# Mutating a minibinder against a Streptomyces TetR/AcrR family regulator

Target, a TetR/AcrR family transcriptional regulator: MPRYVDHDQRRADIVEAAKHVLANGGPAELTIRSVAKRLGGSITLVTHFYPTRPELMRAVVTAMNEAYDTELADLETGADAHGRLRILLEWMLPLTDQEWVNESGRVQLLSQRGKDASFEEFADSTDARMRDLLRRHLEPLVPEDRVETYVDLLRVTVNGIVLAAVEHHDDWPAKRQLAVLEEALTAFGLR

Starting binder, 64 residues: DEKEIFQKKFKEFLEFLKNDDDDDDDDDDDDDDDYEDKTLLLYLFNFWFFLFNEDRKSEFLRKR

The predicted pose of the binder on its target:
Amino acid sequence: MPRYVDHDQRRADIVEAAKHVLANGGPAELTIRSVAKRLGGSITLVTHFYPTRPELMRAVVTAMNEAYDTELADLETGADAHGRLRILLEWMLPLTDQEWVNESGRVQLLSQRGKDASFEEFADSTDARMRDLLRRHLEPLVPEDRVETYVDLLRVTVNGIVLAAVEHHDDWPAKRQLAVLEEALTAFGLR
Amino acid sequence: DEKEIFQKKFKEFLEFLKNDDDDDDDDDDDDDDDYEDKTLLLYLFNFWFFLFNEDRKSEFLRKR
Repeated sequence: MPRYVDHDQRRADIVEAAKHVLANGGPAELTIRSVAKRLGGSITLVTHFYPTRPELMRAVVTAMNEAYDTELADLETGADAHGRLRILLEWMLPLTDQEWVNESGRVQLLSQRGKDASFEEFADSTDARMRDLLRRHLEPLVPEDRVETYVDLLRVTVNGIVLAAVEHHDDWPAKRQLAVLEEALTAFGLR
Repeated sequence: DEKEIFQKKFKEFLEFLKNDDDDDDDDDDDDDDDYEDKTLLLYLFNFWFFLFNEDRKSEFLRKR
């Protein structure tokens, strides 16, 4: 008798293997063949659940967004509404050297806007996701008719700090970034 | 040194995106829309650095 397979567990195993392939070799290495190789099986093991590379890639993107949500929720455990907002904003900042490198790469990708629709879609969907996070954190803190204004203020403020840190890395350590954020929160009445 | 490693990876990724004839057609999943593939690759690149540093960022923020 063949063993029964938990389809949800199998999908999770494939996505976990795909995350390892991505981490070790980058986006170009994320293929059905490479993931099957890491799992120690045939490509049919993967294609049964993710028939195409884009479906596999989309599963990884979905899983990473869920991991972001889980990480942020964990960091915010026990915080009040002001604390949750502060944690979100700090989470968006390149507070370590490795995060600085990643944000430099992201800024360079965003500079490609206007070259083709894929860069514009990436930029627009990334912005929409960050604005949705801000909106959800601001709703308990400000009147409903002010939420979008505060989303704009904080999005611009965080992006301004990020750009400064990317352009002037040695002059913008975590302490300076956080000090500017603190002043902005005080000025906006969000402390 | 981490800065140099990621800048090399970023340069290689940009070169990979420019060579769109080679990469997807050789895999079993080559029936895909090139536009959707490139957008997904941009997301995956954005996540690549996060996967590399995920535990360190969470630990840093918790210490604050």

The site was largely helical. The binder's second helix lay across hydrophobic target residues, including L22, P27, M57, M64, L109 and F122, with charged R58, D116 and E121 nearby. Its first helix touched target W100 and V101, and its third reached target L75 and W91.

All structures and binding effects described here were computed, not measured. Each variant was made from the incumbent, the best design so far, and compared with it.

## T39R and E54H

In the second helix, binder T39 rested against target E121. In the third, binder E54 sat near the like-charged target E71. The predicted verdict on the pair was worsened binding. The variant could not be placed reliably on the target, so contacts offered no explanation.

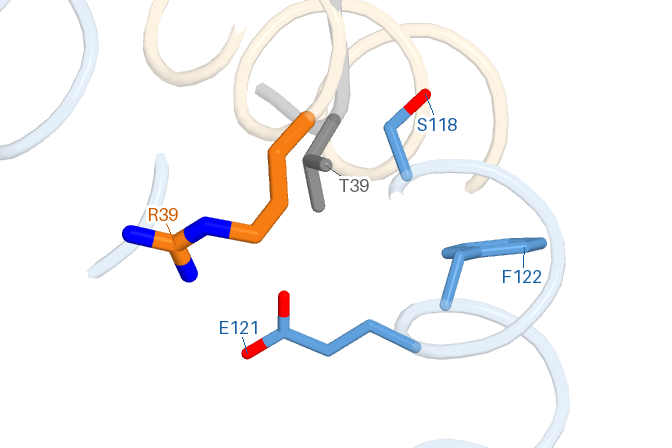
T39R near target S118, E121 and F122, with the old side chain gray, the new one orange and target residues blue. In every panel, a dashed line is a polar contact in that particular model; the text follows the consensus of the predictions, so the two can differ.

## E36R and R56F

Binder E36, in the second helix, formed a salt bridge with target R58, while binder R56, in the third, hydrogen-bonded to target Q98. The pair was evaluated for binding, and the computed call was neutral. R36 bridged to target E121 instead, and F56 met target T96, so new contacts may have offset lost ones.

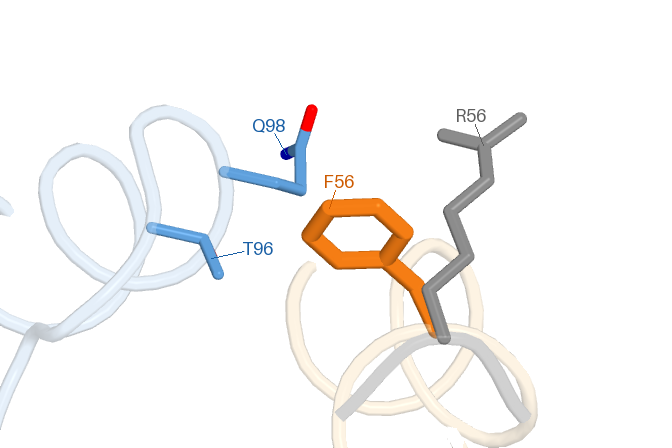
R56F with target T96 and Q98.

## N53T

Binder N53, in the loop after the second helix, leaned on target Q98. Threonine did essentially nothing to predicted binding. It kept that contact and added a hydrogen bond to target N102, perhaps worth little more than the bond to water it replaced.

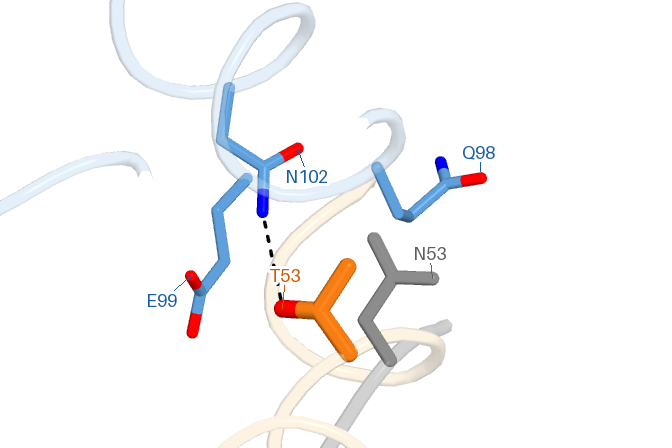
N53T with target Q98, E99 and N102.

## D29E and N53Q

Of these binder loop residues, D29 had no lasting target contact and N53 touched target Q98. Modelled binding held steady. E29 remained unengaged and Q53 still met Q98, so slightly longer side chains with the same chemistry apparently added nothing.

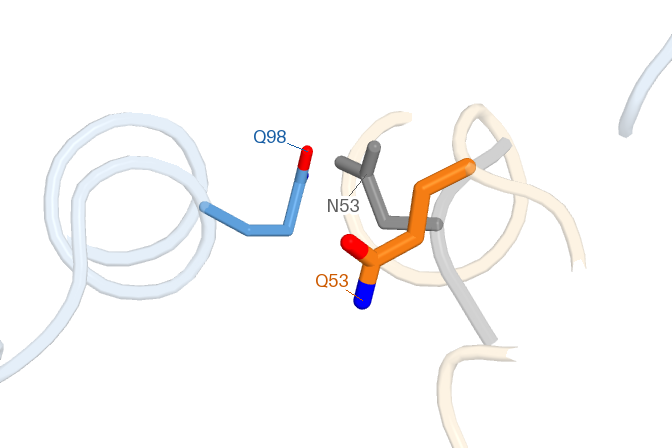
N53Q with target Q98, the old binder overlaid on the new pose.

## Q7V and D27E

Binder Q7, in the first helix, grazed target V101 and Q108, while binder loop residue D27 had no consistent partner. The computed call on binding was neutral. Neither new residue engaged the target steadily, suggesting that both positions were peripheral.

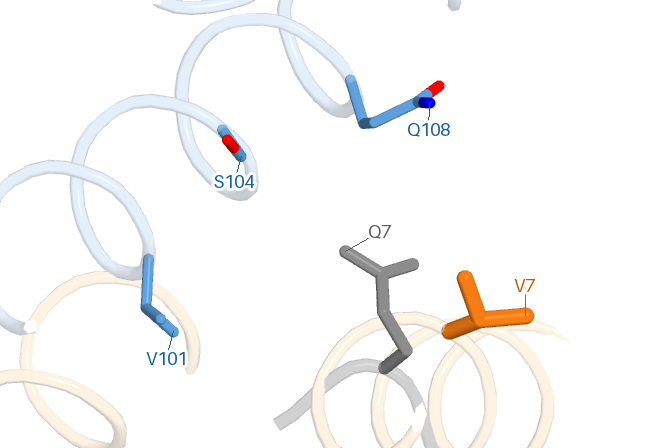
Q7V with target V101, S104 and Q108.

## E2D and L61I

Binder E2, in the first helix, hydrogen-bonded to target Q98. Binder L61, in the third, lay against target L75, E90 and W91. The variant left predicted binding essentially unchanged. D2 lost the hydrogen bond, but I61 retained target L75 and W91, which may have been enough.

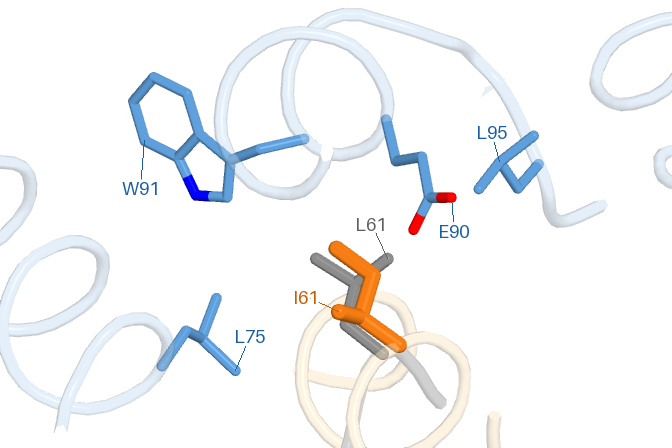
L61I with target L75, E90, W91 and L95.

## R62L

Binder R62, in the tail, touched target L75. The verdict was steady predicted binding. Leucine found no lasting partner, and binder R64 left target L178, suggesting that these tail contacts contributed little.

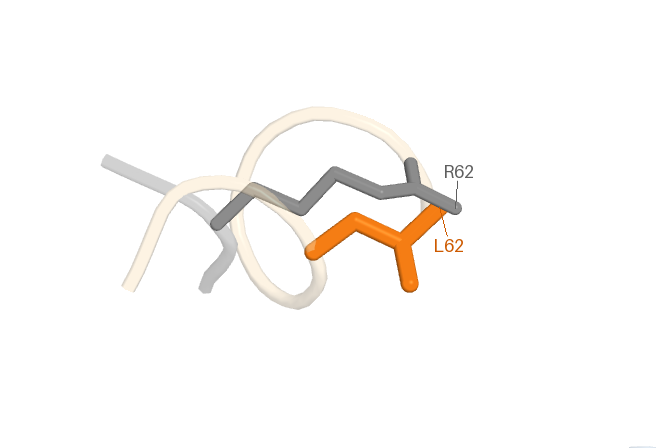
R62L, with the old binder overlaid on the new pose and no target residue near enough to draw.

## R62T

Threonine replaced the same binder arginine beside target L75. The modelled effect on binding was judged neutral. T62 made no stable contact, and binder K57 lost its hold on target W91 at no apparent cost. The starting design remained the incumbent.

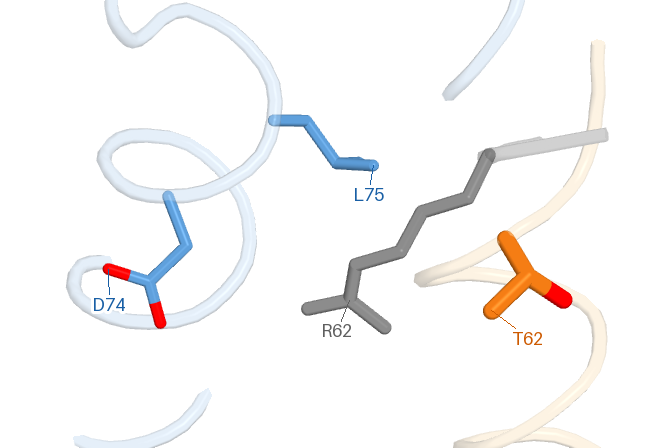
R62T with target D74 and L75.

## K57R

Binder K57, in the third helix, hydrogen-bonded to the backbone of target W91 and formed a salt bridge with target E99. Arginine greatly improved predicted binding, and this variant became the incumbent.

R57 occupied a different patch, resting on target A23 and hydrogen-bonding to its backbone and to target N24. Binder F47 exchanged target V61 for L22 and A67, while binder Y43 gained target M64. Arginine keeps lysine's charge but offers more hydrogen-bond donors, which may have favored a new placement of the third helix.

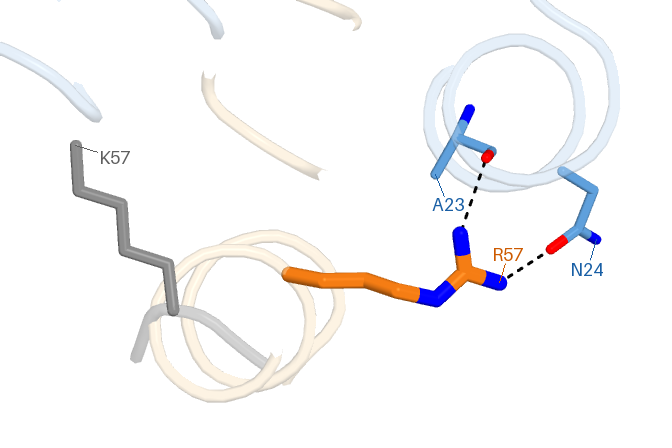
K57R with target A23 and N24, the old binder overlaid on the new pose.

## Y43Q

Binder Y43, in the second helix, contacted target M64 and F122 and hydrogen-bonded to target S125. Predicted binding stayed steady, and the incumbent was retained. Q43 kept only F122, suggesting that the ring and its hydrogen bond were dispensable.

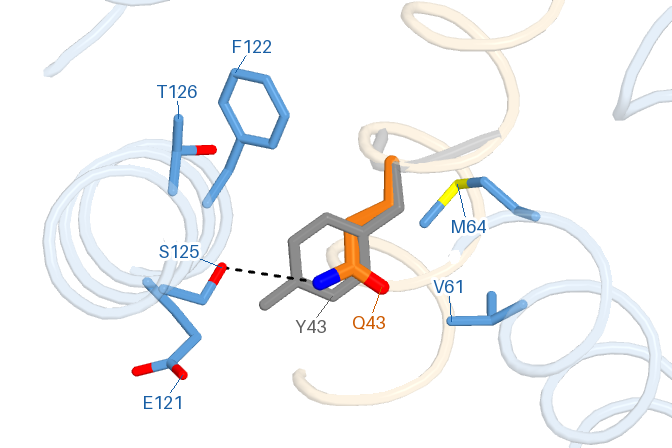
Y43Q with target residues including M64, F122 and S125.

## Y43Q and N46F

The same mutation was paired with one at binder N46, a helical turn away, which touched target R106 and F122. The computed call on binding was favorable, and both mutations joined K57R in the incumbent.

F46 kept those partners and added target G105 and L109, while Q43 touched target M64 and F122. Since Y43Q alone was neutral, the gain pointed to N46F, at least alongside Q43. The ring probably covered hydrophobic surface that the smaller, polar asparagine could not.

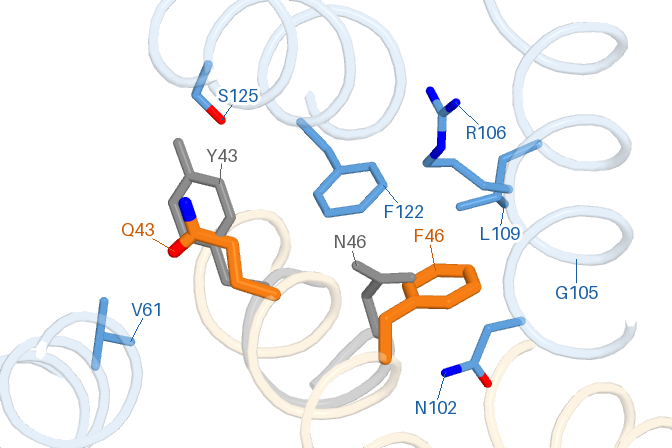
Y43Q and N46F with target residues including G105, R106, L109 and F122.

## L41A

Binder L41, in the second helix, nestled against target P27 and M57. The verdict was much worse predicted binding. Alanine scarcely reached either residue, so the shorter side chain likely left a gap in the hydrophobic interface.

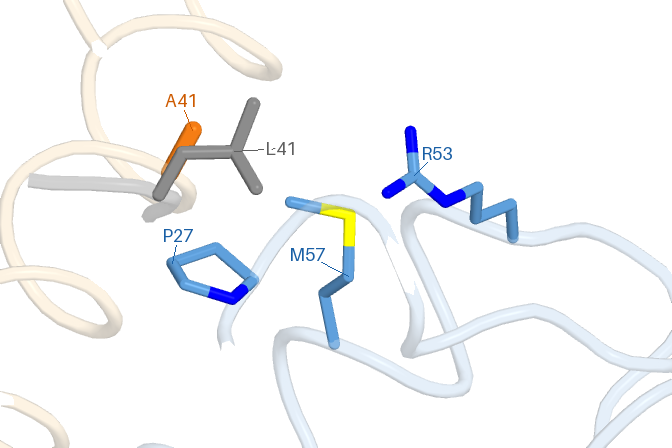
L41A with target P27, R53 and M57.

## K3L

Binder K3, in the first helix, lay along target W100 and V101. Relative to the incumbent, leucine sharply reduced modelled binding. L3 kept only W100. Farther away, binder Q43 lost target M64, and binder F47 lost target L22 and A67. Lysine's long, flexible chain may have fitted this surface better than a branched one.

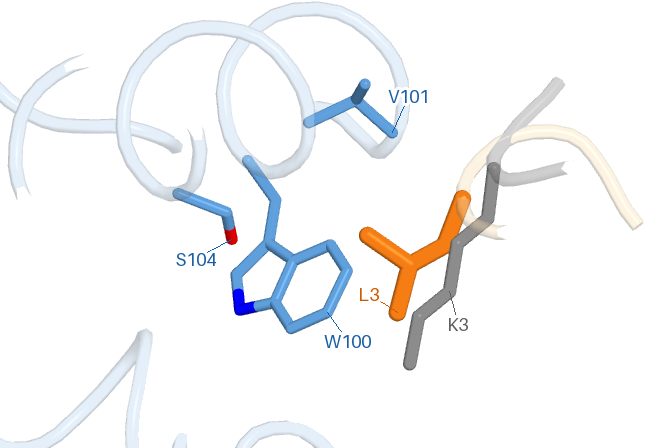
K3L with target W100, V101 and S104.

## L42M and D55N

Binder L42, in the second helix, sat among target L109, F119 and F122. Binder D55, in the third, had no regular partner. The predicted effect on binding was strongly unfavorable. M42 traded target L109 for S118, and N55 stayed unengaged. Poorer hydrophobic fit was a plausible cause, but it could not be separated from the loss of charge at position 55.

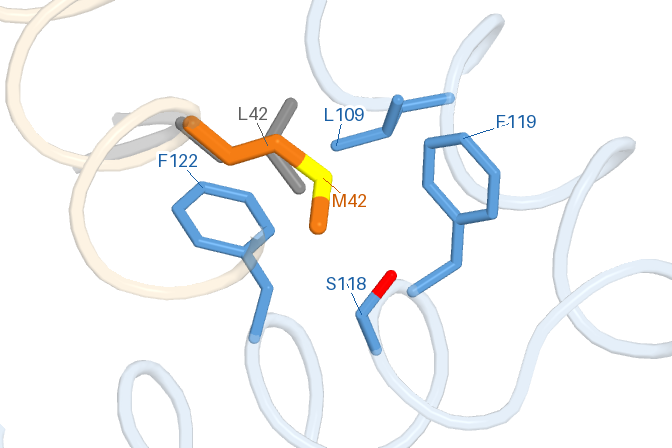
L42M with target L109, S118, F119 and F122.

## D55N and R56A

Binder D55 lacked a steady contact, but its neighbor R56 by now formed salt bridges with target E71 and E99. The variant greatly reduced predicted binding. A56 merely brushed target T96, and N55 found no partner. The lost bridges offered a likely reason, although D55N, shared with the previous variant and never tried alone, could have contributed to both results.

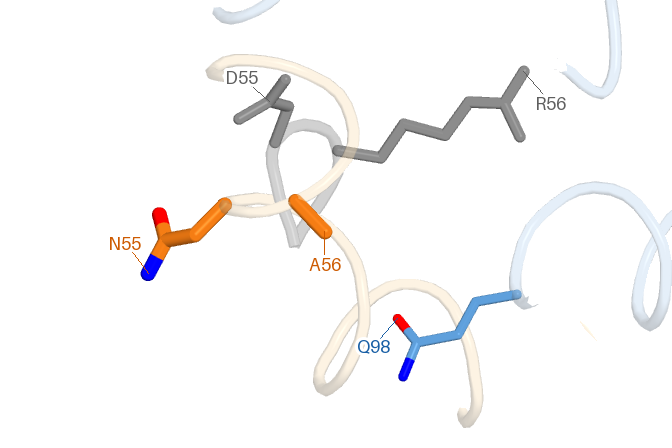
R56A and D55N with target Q98, the old binder overlaid on the new pose.

## L14R and Q43L

Binder L14, in the first helix, lightly touched target L109 and F119, while binder Q43 met target M64 and F122. The computed verdict was far worse binding. No trustworthy pose emerged, leaving the cause and each mutation's share unclear.

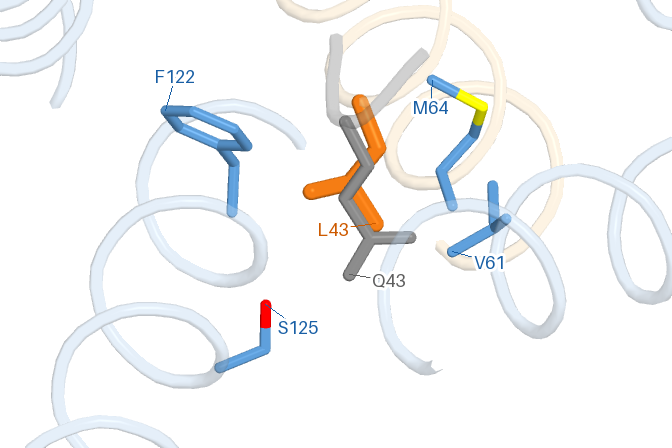
Q43L with target V61, M64, F122 and S125.

## K38N and L40I

In the second helix, binder K38 formed a salt bridge with target D116 and touched target S118. Binder L40 rested on target P54, M57 and R58. The call on predicted binding was unfavorable. N38 lost the bridge and I40 lost target P54, and either loss could have mattered.

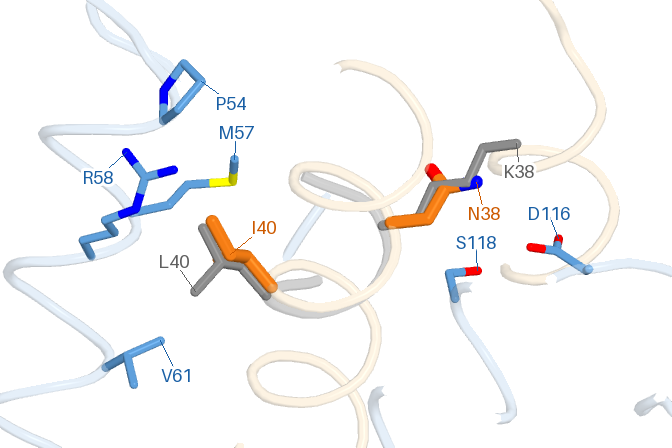
L40I and K38N with target residues including P54, M57, R58 and D116.

## The final design

The best design carried Y43Q, N46F and K57R, and was predicted to bind far better than the start, with a confidently modelled interface.

Final sequence: DEKEIFQKKFKEFLEFLKNDDDDDDDDDDDDDDDYEDKTLLLQLFFFWFFLFNEDRRSEFLRKR

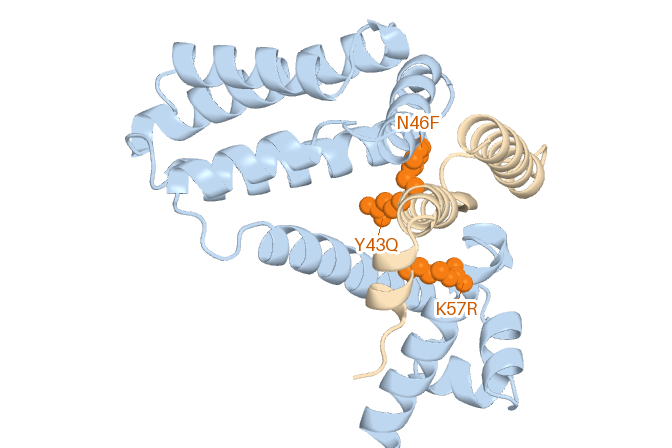
The final complex, with the target pale blue, the binder pale orange and mutated side chains as orange spheres.

## What this target wants

The predictions favored a hydrophobic second helix, with binder L40, L41, L42, L44, F47 and W48 covering the surface around target L22, P27, M57, M64 and F122. Phenylalanine at binder position 46 extended that cover to target G105 and L109, while position 43 accepted tyrosine or glutamine.

Around this core, they favored long, basic binder side chains. The clearest cases were R57 at target A23 and N24, and K3 along target W100 and V101. Less certain, because their mutations came in pairs, were binder K38 at target D116 and binder R56 at target E71 and E99.

The predictions argued against shrinking binder L41 to alanine or replacing K3 with leucine. They also disfavored T39R with E54H, L42M or R56A with D55N, L14R with Q43L, and K38N with L40I, without isolating the cause within any pair.